# Mutating an antibody Fv against a Parafrankia HIRAN domain-containing protein

The target, a HIRAN domain-containing protein from Parafrankia (possibly one domain of it): MGRRWPTNAAGQTYGSLSDVDEAGDEPDLYLAQATNGRTGYLNRAECEAATGGTVSTLEEAAAWNRRLADLAAAGETISVPVYAEDGRTVVGRFEFANPAQGRVRPRPQRPPRSE

The starting antibody Fv: VH: QVQLQQSDAELVKPGASVKISCKASGYTFTSFAIHWAKQKPEQGLEWIGYIFPRYLMIKYNEKFKGKATLTADKSSSTAYMQLNSLTSEDSAVYFCKRDGRDHWGQGTTLTVSS VL: DIQMTQSPASLSVSVGETVTITCRASENIDNGLAWYQQKQGKSPQLLVYAASNLADGVPSRFSGSGSGTQYSLKINSLQSEDFGSYYCQHNFNFPFTFGGGTRLEIK

A model of the two together, with the target as the first chain:
Amino acid sequence: MGRRWPTNAAGQTYGSLSDVDEAGDEPDLYLAQATNGRTGYLNRAECEAATGGTVSTLEEAAAWNRRLADLAAAGETISVPVYAEDGRTVVGRFEFANPAQGRVRPRPQRPPRSE
Amino acid sequence: QVQLQQSDAELVKPGASVKISCKASGYTFTSFAIHWAKQKPEQGLEWIGYIFPRYLMIKYNEKFKGKATLTADKSSSTAYMQLNSLTSEDSAVYFCKRDGRDHWGQGTTLTVSS
Amino acid sequence: DIQMTQSPASLSVSVGETVTITCRASENIDNGLAWYQQKQGKSPQLLVYAASNLADGVPSRFSGSGSGTQYSLKINSLQSEDFGSYYCQHNFNFPFTFGGGTRLEIK
């Protein structure tokens, strides 16, 4: 029997991943705890985008990998908003692991720029 | 037929690290979270955390932050839990479990012996 | 953290009897509760999810009930294969804590 999720005023479903019964039966908004300790919801589409799930071509993959390396080099995390049940009120942020972090190799040495 | 096959029992010395594996088969690995739990006879079951392979989304029980590190390898459909700075208190059976319709690994016994 | 208080800790009963195991949450968990059975030396197995839904393949003599902070697992007409340990777990908010367990023994 498929899961029936509660729905907010915007028509988005919300709930916990621990309640998913079958593959593809996820809600639009996932229960999460923000870095500030507040509980709320992640937007599924934003999670897809933030983790490279929308990448479909070799050119896009290369740009994506470069973005991850740039974030890691800058000491920045991959993060998305955490929302209230309404799907729009931001209550905090959620950080994803960056696979480039801790594995970023220095770029191959080329002659230093005119510096 | 969903299966979660865990790595073999480990006997290790205090201060070492161990990495327990949980190889999934019979379903789409990226569609379900993998939870980890610890069981000691005196203390029952404790939830360690989960990893959702689709996004590498990880949540730890605060008691296990710094002790446990969860990872997943999509290409081999395997989840891992590394336990660091082992003490005798870490001696237990450790289980992985898939979300959705309940599927558990067989358990991995860890013995930390001085 | 939400504390899960499970009772009784152990129970000795005969085949054919009816047993009720309870789980009390320190806060409302809004039916976000599962029941597991564990035989000695084996992995836990899901019996009930979302407080009252029977997992696939679980005999109808098992049932879950409750709401808010108080939940029960009932086993009607106990069979010999029902002896073992039982655990509740909530999934309402992090961390997903377990109850302390109930050991169900013959006689």

The site spans target helices (Leu17, Ser18, Arg44, Cys47, Glu48, Thr51), strands (Tyr30 to Gln33, Thr39, Leu42, Phe94) and loops (including Val20 to Ala23, Glu26, Phe96 and Pro99). Binder residues are marked HC or LC, for heavy or light chain, and numbered sequentially along each chain; unmarked residues are the target's.

All structures and outcomes here are computed, not measured, and may be mistaken. Each mutant is built on and compared with the incumbent, the best design so far.

## Methionine in place of HC Phe32

Problem: HC Phe32, in CDR-H1, lies against the target loop from Val20 to Ala23. What is the likely effect of methionine here?

Solution: Likely a loss in binding, so the starting design stays. The mutant has no reliable modelled pose. A flat ring may support this loop better than a flexible chain.

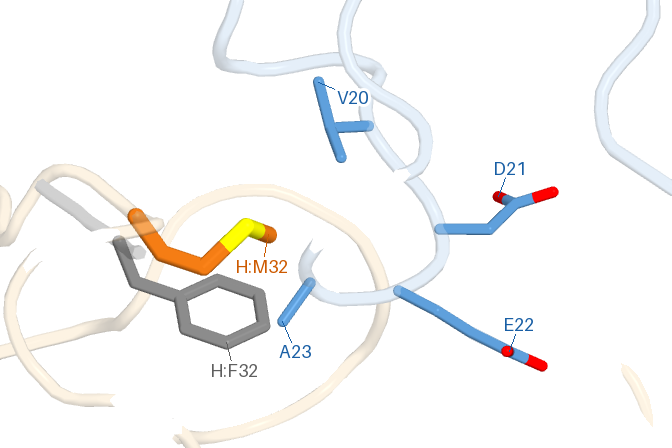
Methionine in place of HC Phe32 beside Val20 to Ala23, with the old side chain gray, the new one orange and target residues blue. In every panel, a dashed line is a polar contact in that particular model; some don't hold up in repeat predictions, and the text doesn't count them.

## Tyrosine in place of HC Phe52, arginine in place of LC Asn91

Problem: HC Phe52 (CDR-H2) touches Leu17, and LC Asn91 (CDR-L3) hydrogen-bonds to Ser18 and Asp19. Would these mutations make binding worse or better?

Solution: Better, by prediction, and this becomes the incumbent. HC Tyr52 keeps the Leu17 contact, while LC Arg91 hydrogen-bonds to the Ser18 backbone. Positive charge may suit this acidic neighborhood, but the pair does not separate the two contributions.

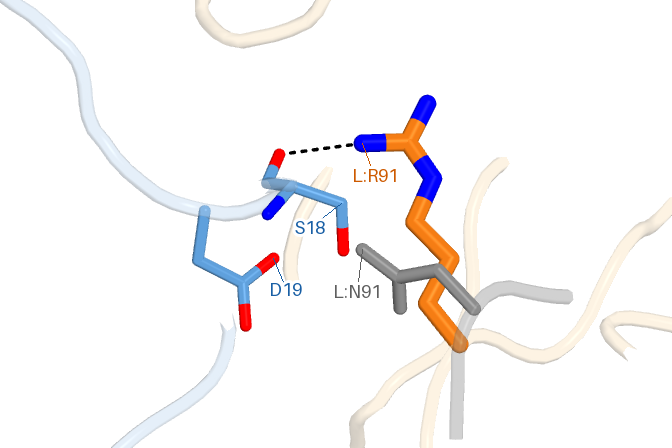
Arginine in place of LC Asn91, with target Ser18 and Asp19.

## Tyrosine in place of LC Phe94

Problem: LC Phe94, in CDR-L3, rests on Leu31 and Ala32. Does tyrosine hurt or help?

Solution: It helps predicted binding and is carried forward. LC Tyr94 contacts Ala32 and Gln33, with a backbone hydrogen bond to the latter. HC Tyr52 reaches Tyr30, HC Asp99 hydrogen-bonds to Ser18, and HC Gly100 switches its backbone bond from Val20 to Ser18. The gain may reflect a small reseating of the interface.

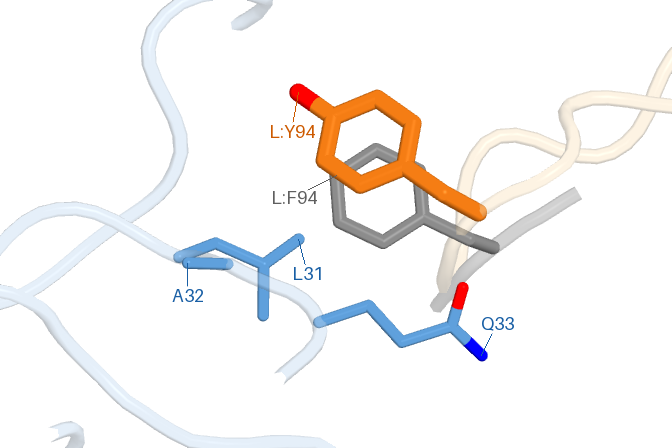
Tyrosine in place of LC Phe94, with target Leu31, Ala32 and Gln33.

## Phenylalanine in place of HC Tyr50, glutamine in place of HC Tyr55

Problem: In CDR-H2, HC Tyr50 has no lasting target contact, while HC Tyr55 lies against Tyr30, Cys47, Glu48 and Thr51 and hydrogen-bonds to Glu48. Do these mutations leave binding unchanged?

Solution: No, predicted binding falls sharply, and the incumbent stays. No dependable pose emerges. Glutamine probably cannot cover the surface the ring did, though HC Phe50 may share the blame.

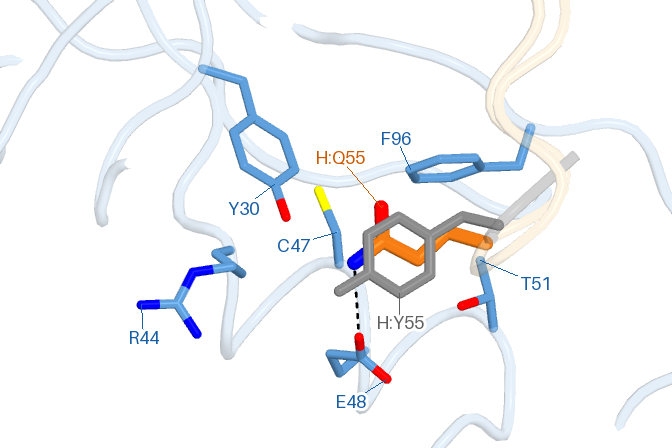
Glutamine in place of HC Tyr55, with target Tyr30, Arg44, Cys47, Glu48, Thr51 and Phe96.

## Tryptophan in place of HC Tyr55, threonine in place of HC Lys59, lysine in place of LC Asn93

Problem: HC Tyr55 sits between Tyr30 and the Glu48 helix, HC Lys59 hydrogen-bonds to Gln33, and LC Asn93 touches Thr39. Gain, loss or no change?

Solution: A large predicted gain, and all three mutations are kept. HC Trp55 gives up the Glu48 hydrogen bond but adds Arg44 and Phe96 to its contacts. HC Thr59 only grazes the target, LC Lys93 still touches Thr39, and HC Arg54 gains a salt bridge to Glu48. The broader ring is a plausible cause, though it is not tested alone.

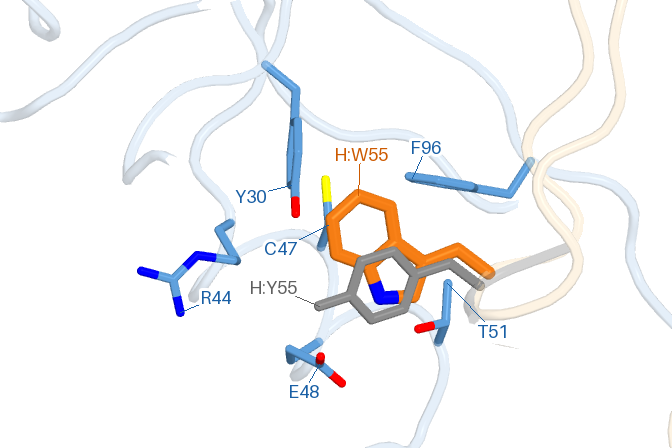
Tryptophan in place of HC Tyr55, with target Tyr30, Arg44, Cys47, Glu48, Thr51 and Phe96.

## Isoleucine in place of HC Trp55, asparagine in place of LC Tyr94

Problem: HC Trp55 spans Tyr30, Phe96 and the Glu48 helix, and LC Tyr94 covers Leu31 to Gln33. Is this mutant worse at binding than the incumbent?

Solution: Yes, it is predicted to be far worse and is dropped. Its pose is uncertain. Both replacements lack a ring and probably cover too little surface; either could drive the loss.

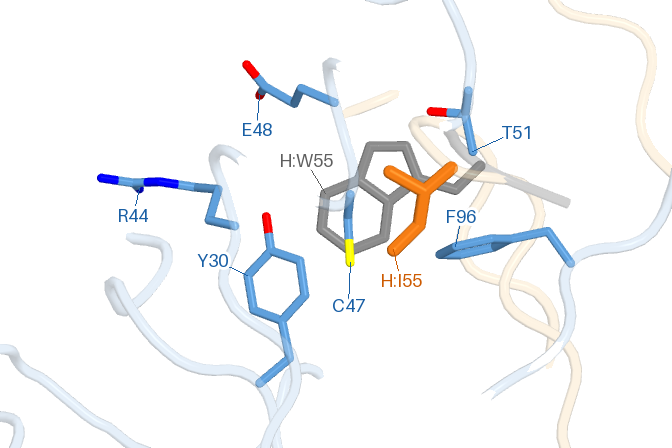
Isoleucine in place of HC Trp55, with target Tyr30, Arg44, Cys47, Glu48, Thr51 and Phe96.

## Alanine in place of HC Ser31, arginine in place of LC Tyr94, valine in place of LC Phe96

Problem: HC Ser31 touches Ala23, LC Tyr94 covers Leu31 to Gln33, and LC Phe96 meets Leu31. What is the likely effect?

Solution: Likely a large loss in binding, so none is kept. HC Ala31 retains Ala23, but LC Arg94 touches only Gln33 and LC Val96 has no stable contact. The salt bridge from HC Arg54 to Glu26 also goes. Uncovering the nonpolar Leu31 and Ala32 may be the cost.

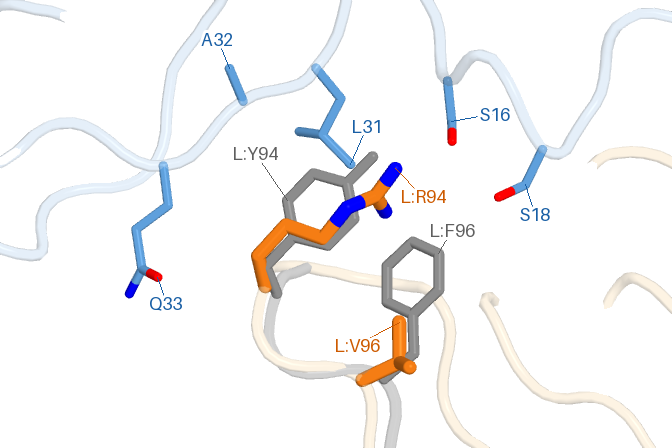
Arginine in place of LC Tyr94 and valine in place of LC Phe96, with target Ser16, Ser18 and Leu31 to Gln33.

## Glycine in place of LC Phe96

Problem: LC Phe96, in CDR-L3, leans on Leu31. Would removing its side chain make binding worse or better?

Solution: Neither, according to the prediction, and the incumbent stands. LC Gly96 makes no consistent contact, while HC Arg98 gains a salt bridge to Glu22. The ring seems dispensable, which points suspicion in the previous mutant toward LC Arg94.

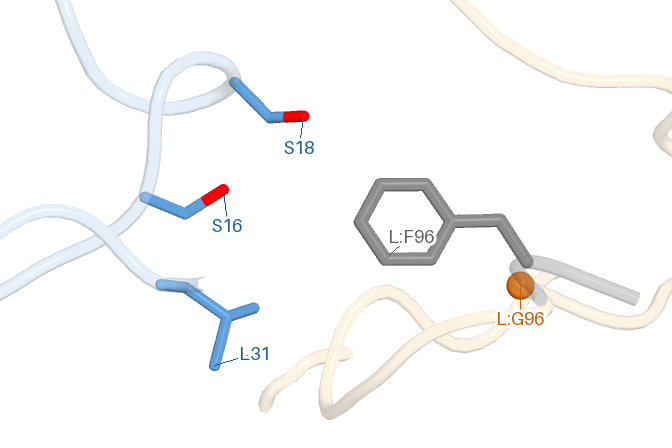
Glycine in place of LC Phe96, with target Ser16, Ser18 and Leu31.

## Phenylalanine in place of HC Tyr52, glutamate in place of HC Asp99

Problem: HC Tyr52 touches Leu17, and HC Asp99, in CDR-H3, hydrogen-bonds to Ser18. Do these mutations hurt or help?

Solution: They hurt predicted binding and are discarded. HC Phe52 keeps Leu17, while HC Glu99 reaches Leu17 and bonds to the Ser18 backbone. HC Arg98 gains a salt bridge to Glu22, but HC Arg101 loses one to Asp21. The longer acid may displace CDR-H3.

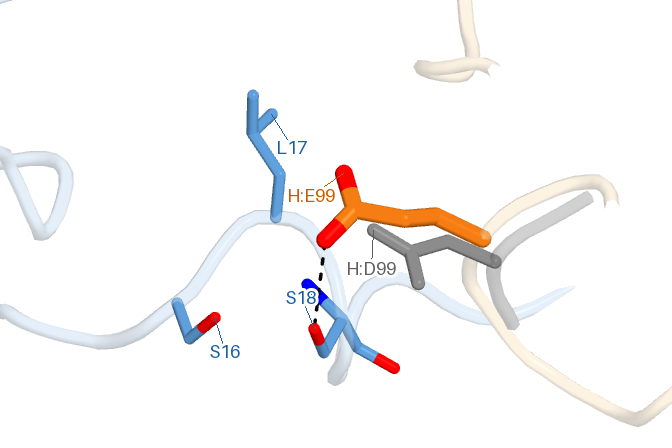
Glutamate in place of HC Asp99, with target Ser16, Leu17 and Ser18.

## Phenylalanine in place of HC Tyr52

Problem: HC Tyr52 rests against Leu17. Does phenylalanine alone leave binding unchanged?

Solution: Yes, predicted binding is about the same, and HC Tyr52 stays. Either ring contacts Leu17, so the hydroxyl appears unimportant. This implicates HC Glu99 in the preceding loss and suggests that LC Arg91 supplied the gain when it arrived with HC Tyr52.

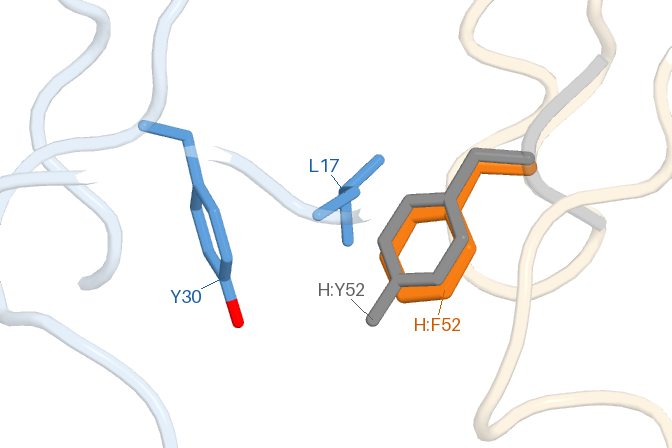
Phenylalanine in place of HC Tyr52, with target Leu17 and Tyr30.

## Tyrosine in place of HC Met57, isoleucine in place of LC Tyr94

Problem: HC Met57, in CDR-H2, nestles among the target's Leu17, Phe94 and Phe96, while LC Tyr94 covers Leu31 to Gln33. Gain, loss or no change?

Solution: A large computed loss, leaving the incumbent in place. The mutant cannot be positioned with confidence. A rigid tyrosine may fit this hydrophobic cluster poorly, but losing the LC Tyr94 ring could equally explain the result.

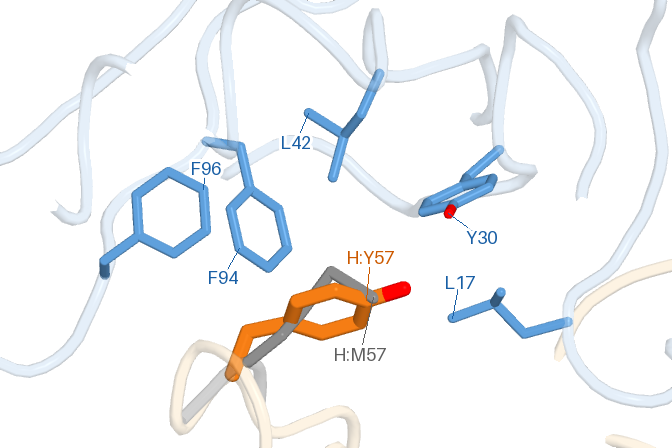
Tyrosine in place of HC Met57, with target Leu17, Tyr30, Leu42, Phe94 and Phe96.

## Glycine in place of HC Ser31, arginine in place of HC Tyr52

Problem: HC Ser31 touches Ala23, and HC Tyr52 touches Leu17. Is this mutant worse at binding than the incumbent?

Solution: Yes, it is predicted to be worse and is set aside. HC Arg52 keeps Leu17 and forms a salt bridge with Glu26, which HC Gly31 merely brushes. However, HC Phe32 loses Val20 and Asp21, and HC Arg101 loses Asp21. The new charge pair apparently cannot offset a looser hold on that loop.

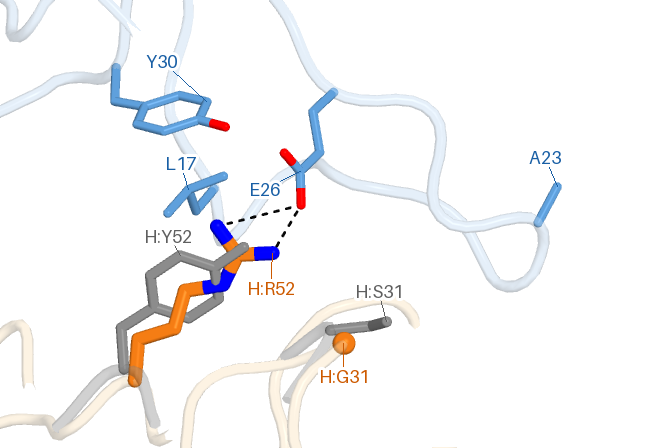
Arginine in place of HC Tyr52 and glycine in place of HC Ser31, with target Leu17, Ala23, Glu26 and Tyr30.

## Lysine in place of HC Phe32, isoleucine in place of HC Met57

Problem: HC Phe32 lies along Val20 to Glu22, and HC Met57 contacts the target's Leu17, Phe94 and Phe96. What is the likely effect?

Solution: Likely a large loss, with no trustworthy pose, so the incumbent remains. Lysine complements the loop's charge but, like methionine, lacks the ring. Branched isoleucine may also fit the hydrophobic cluster less well than a pliable chain.

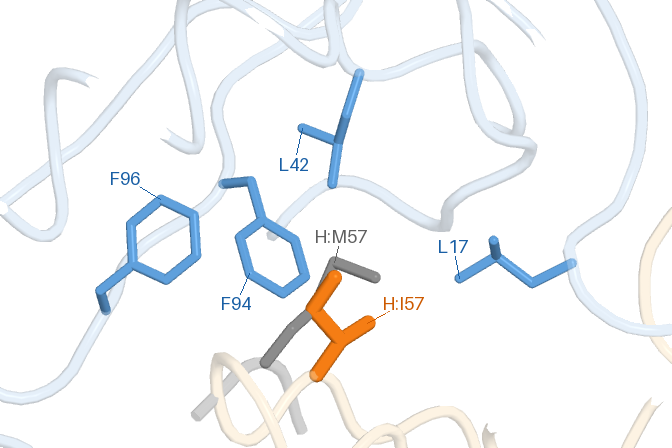
Isoleucine in place of HC Met57, with target Leu17, Leu42, Phe94 and Phe96.

## Tryptophan in place of HC Ser31, tyrosine in place of HC Gly100, glutamine in place of LC Tyr94

Problem: HC Ser31 touches Ala23, HC Gly100 skims Ser18 and Val20, and LC Tyr94 covers Leu31 to Gln33. Would these mutations make binding worse or better?

Solution: Much worse, by prediction, and none is retained. The model finds no convincing pose. Two bulky rings may crowd the target loop while glutamine covers the strand poorly, but these effects cannot be separated.

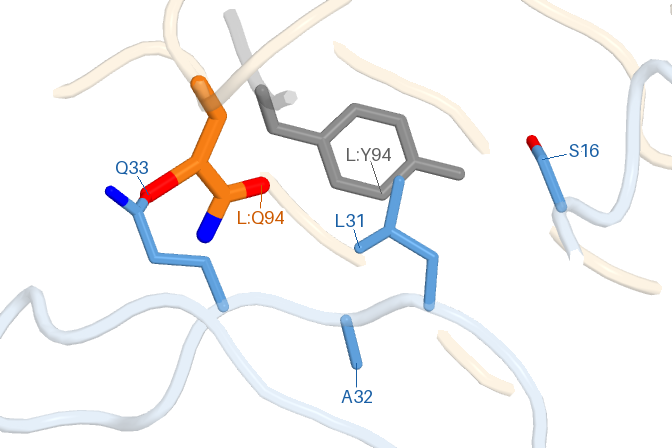
Glutamine in place of LC Tyr94, with target Ser16 and Leu31 to Gln33.

## Tryptophan in place of LC Phe92

Problem: LC Phe92, in CDR-L3, only just reaches Leu31. Does tryptophan hurt or help?

Solution: Neither; predicted binding is comparable, and the incumbent holds. LC Trp92 is just as marginal a contact, so the extra ring area probably goes unused.

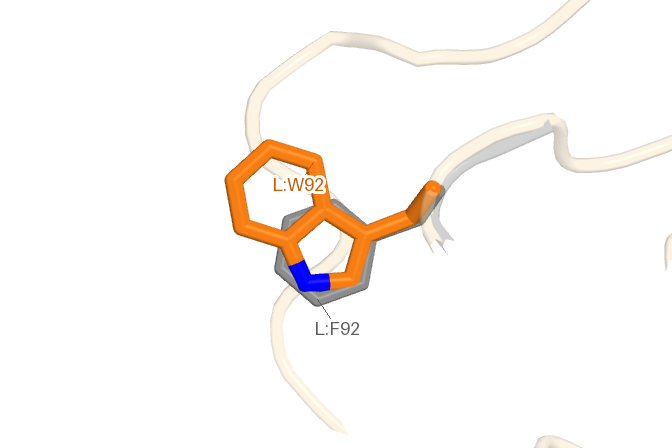
Tryptophan in place of LC Phe92, with no target residue near enough to draw.

## Isoleucine in place of HC Trp55, valine in place of HC Leu56, proline in place of LC Tyr94

Problem: HC Trp55 spans Tyr30, Phe96 and the Glu48 helix, HC Leu56 touches Pro99, and LC Tyr94 covers Leu31 to Gln33. Do these mutations leave binding unchanged?

Solution: No, predicted binding drops steeply, and the mutant is rejected. HC Ile55 keeps only Tyr30, while HC Val56 and LC Pro94 scarcely reach the target. HC Met57 loses Leu17 and Phe96. A new hydrogen bond from HC Tyr52 to Glu26 seems unable to repay so much lost packing.

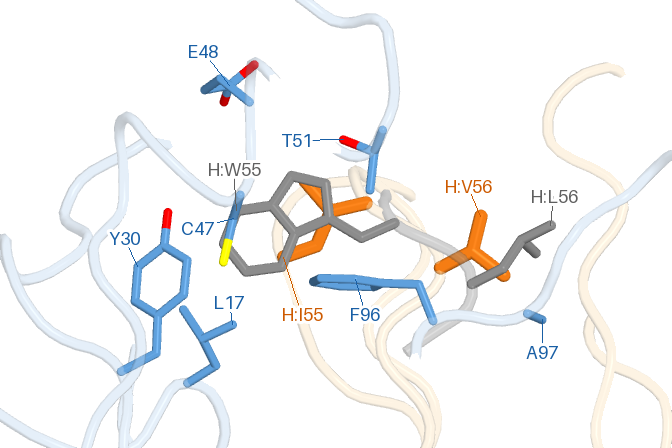
Isoleucine in place of HC Trp55 and valine in place of HC Leu56, with target Leu17, Tyr30, Cys47, Glu48, Thr51, Phe96 and Ala97.

## The final design

The best design carries HC Tyr52, HC Trp55, HC Thr59, LC Arg91, LC Lys93 and LC Tyr94. It is predicted to bind far better than the start, with a confidently modelled interface.

Its sequence: VH: QVQLQQSDAELVKPGASVKISCKASGYTFTSFAIHWAKQKPEQGLEWIGYIYPRWLMITYNEKFKGKATLTADKSSSTAYMQLNSLTSEDSAVYFCKRDGRDHWGQGTTLTVSS VL: DIQMTQSPASLSVSVGETVTITCRASENIDNGLAWYQQKQGKSPQLLVYAASNLADGVPSRFSGSGSGTQYSLKINSLQSEDFGSYYCQHRFKYPFTFGGGTRLEIK

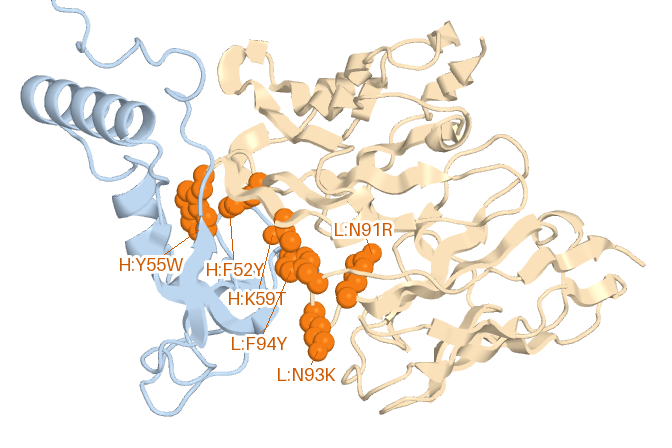
The final complex, with the target pale blue, the binder pale orange and side chains that differ from the start as orange spheres.

## What this target wants from a binder

The predictions favor aromatic side chains at three places: HC Trp55 between Tyr30, Phe96 and the Glu48 helix; LC Tyr94 along Leu31 to Gln33; and HC Phe32 against Val20 to Glu22. Every mutant lacking one of these rings fares worse, although nearly all carry other mutations too.

Around Leu17, they favor tyrosine or phenylalanine at HC position 52 and, less certainly, flexible HC Met57. The short HC Asp99 suits Ser18, and LC Arg91 appears useful despite lacking a steady final contact. HC Arg54 pairs with Glu26 and Glu48, and HC Arg101 with Asp21, though neither is tested by mutation.

LC positions 92 and 96 tolerate the single mutations tried. The predictions argue against lengthening HC Asp99, trading a central ring for charge or a smaller side chain, and, more tentatively, adding bulk at HC Ser31 and HC Gly100.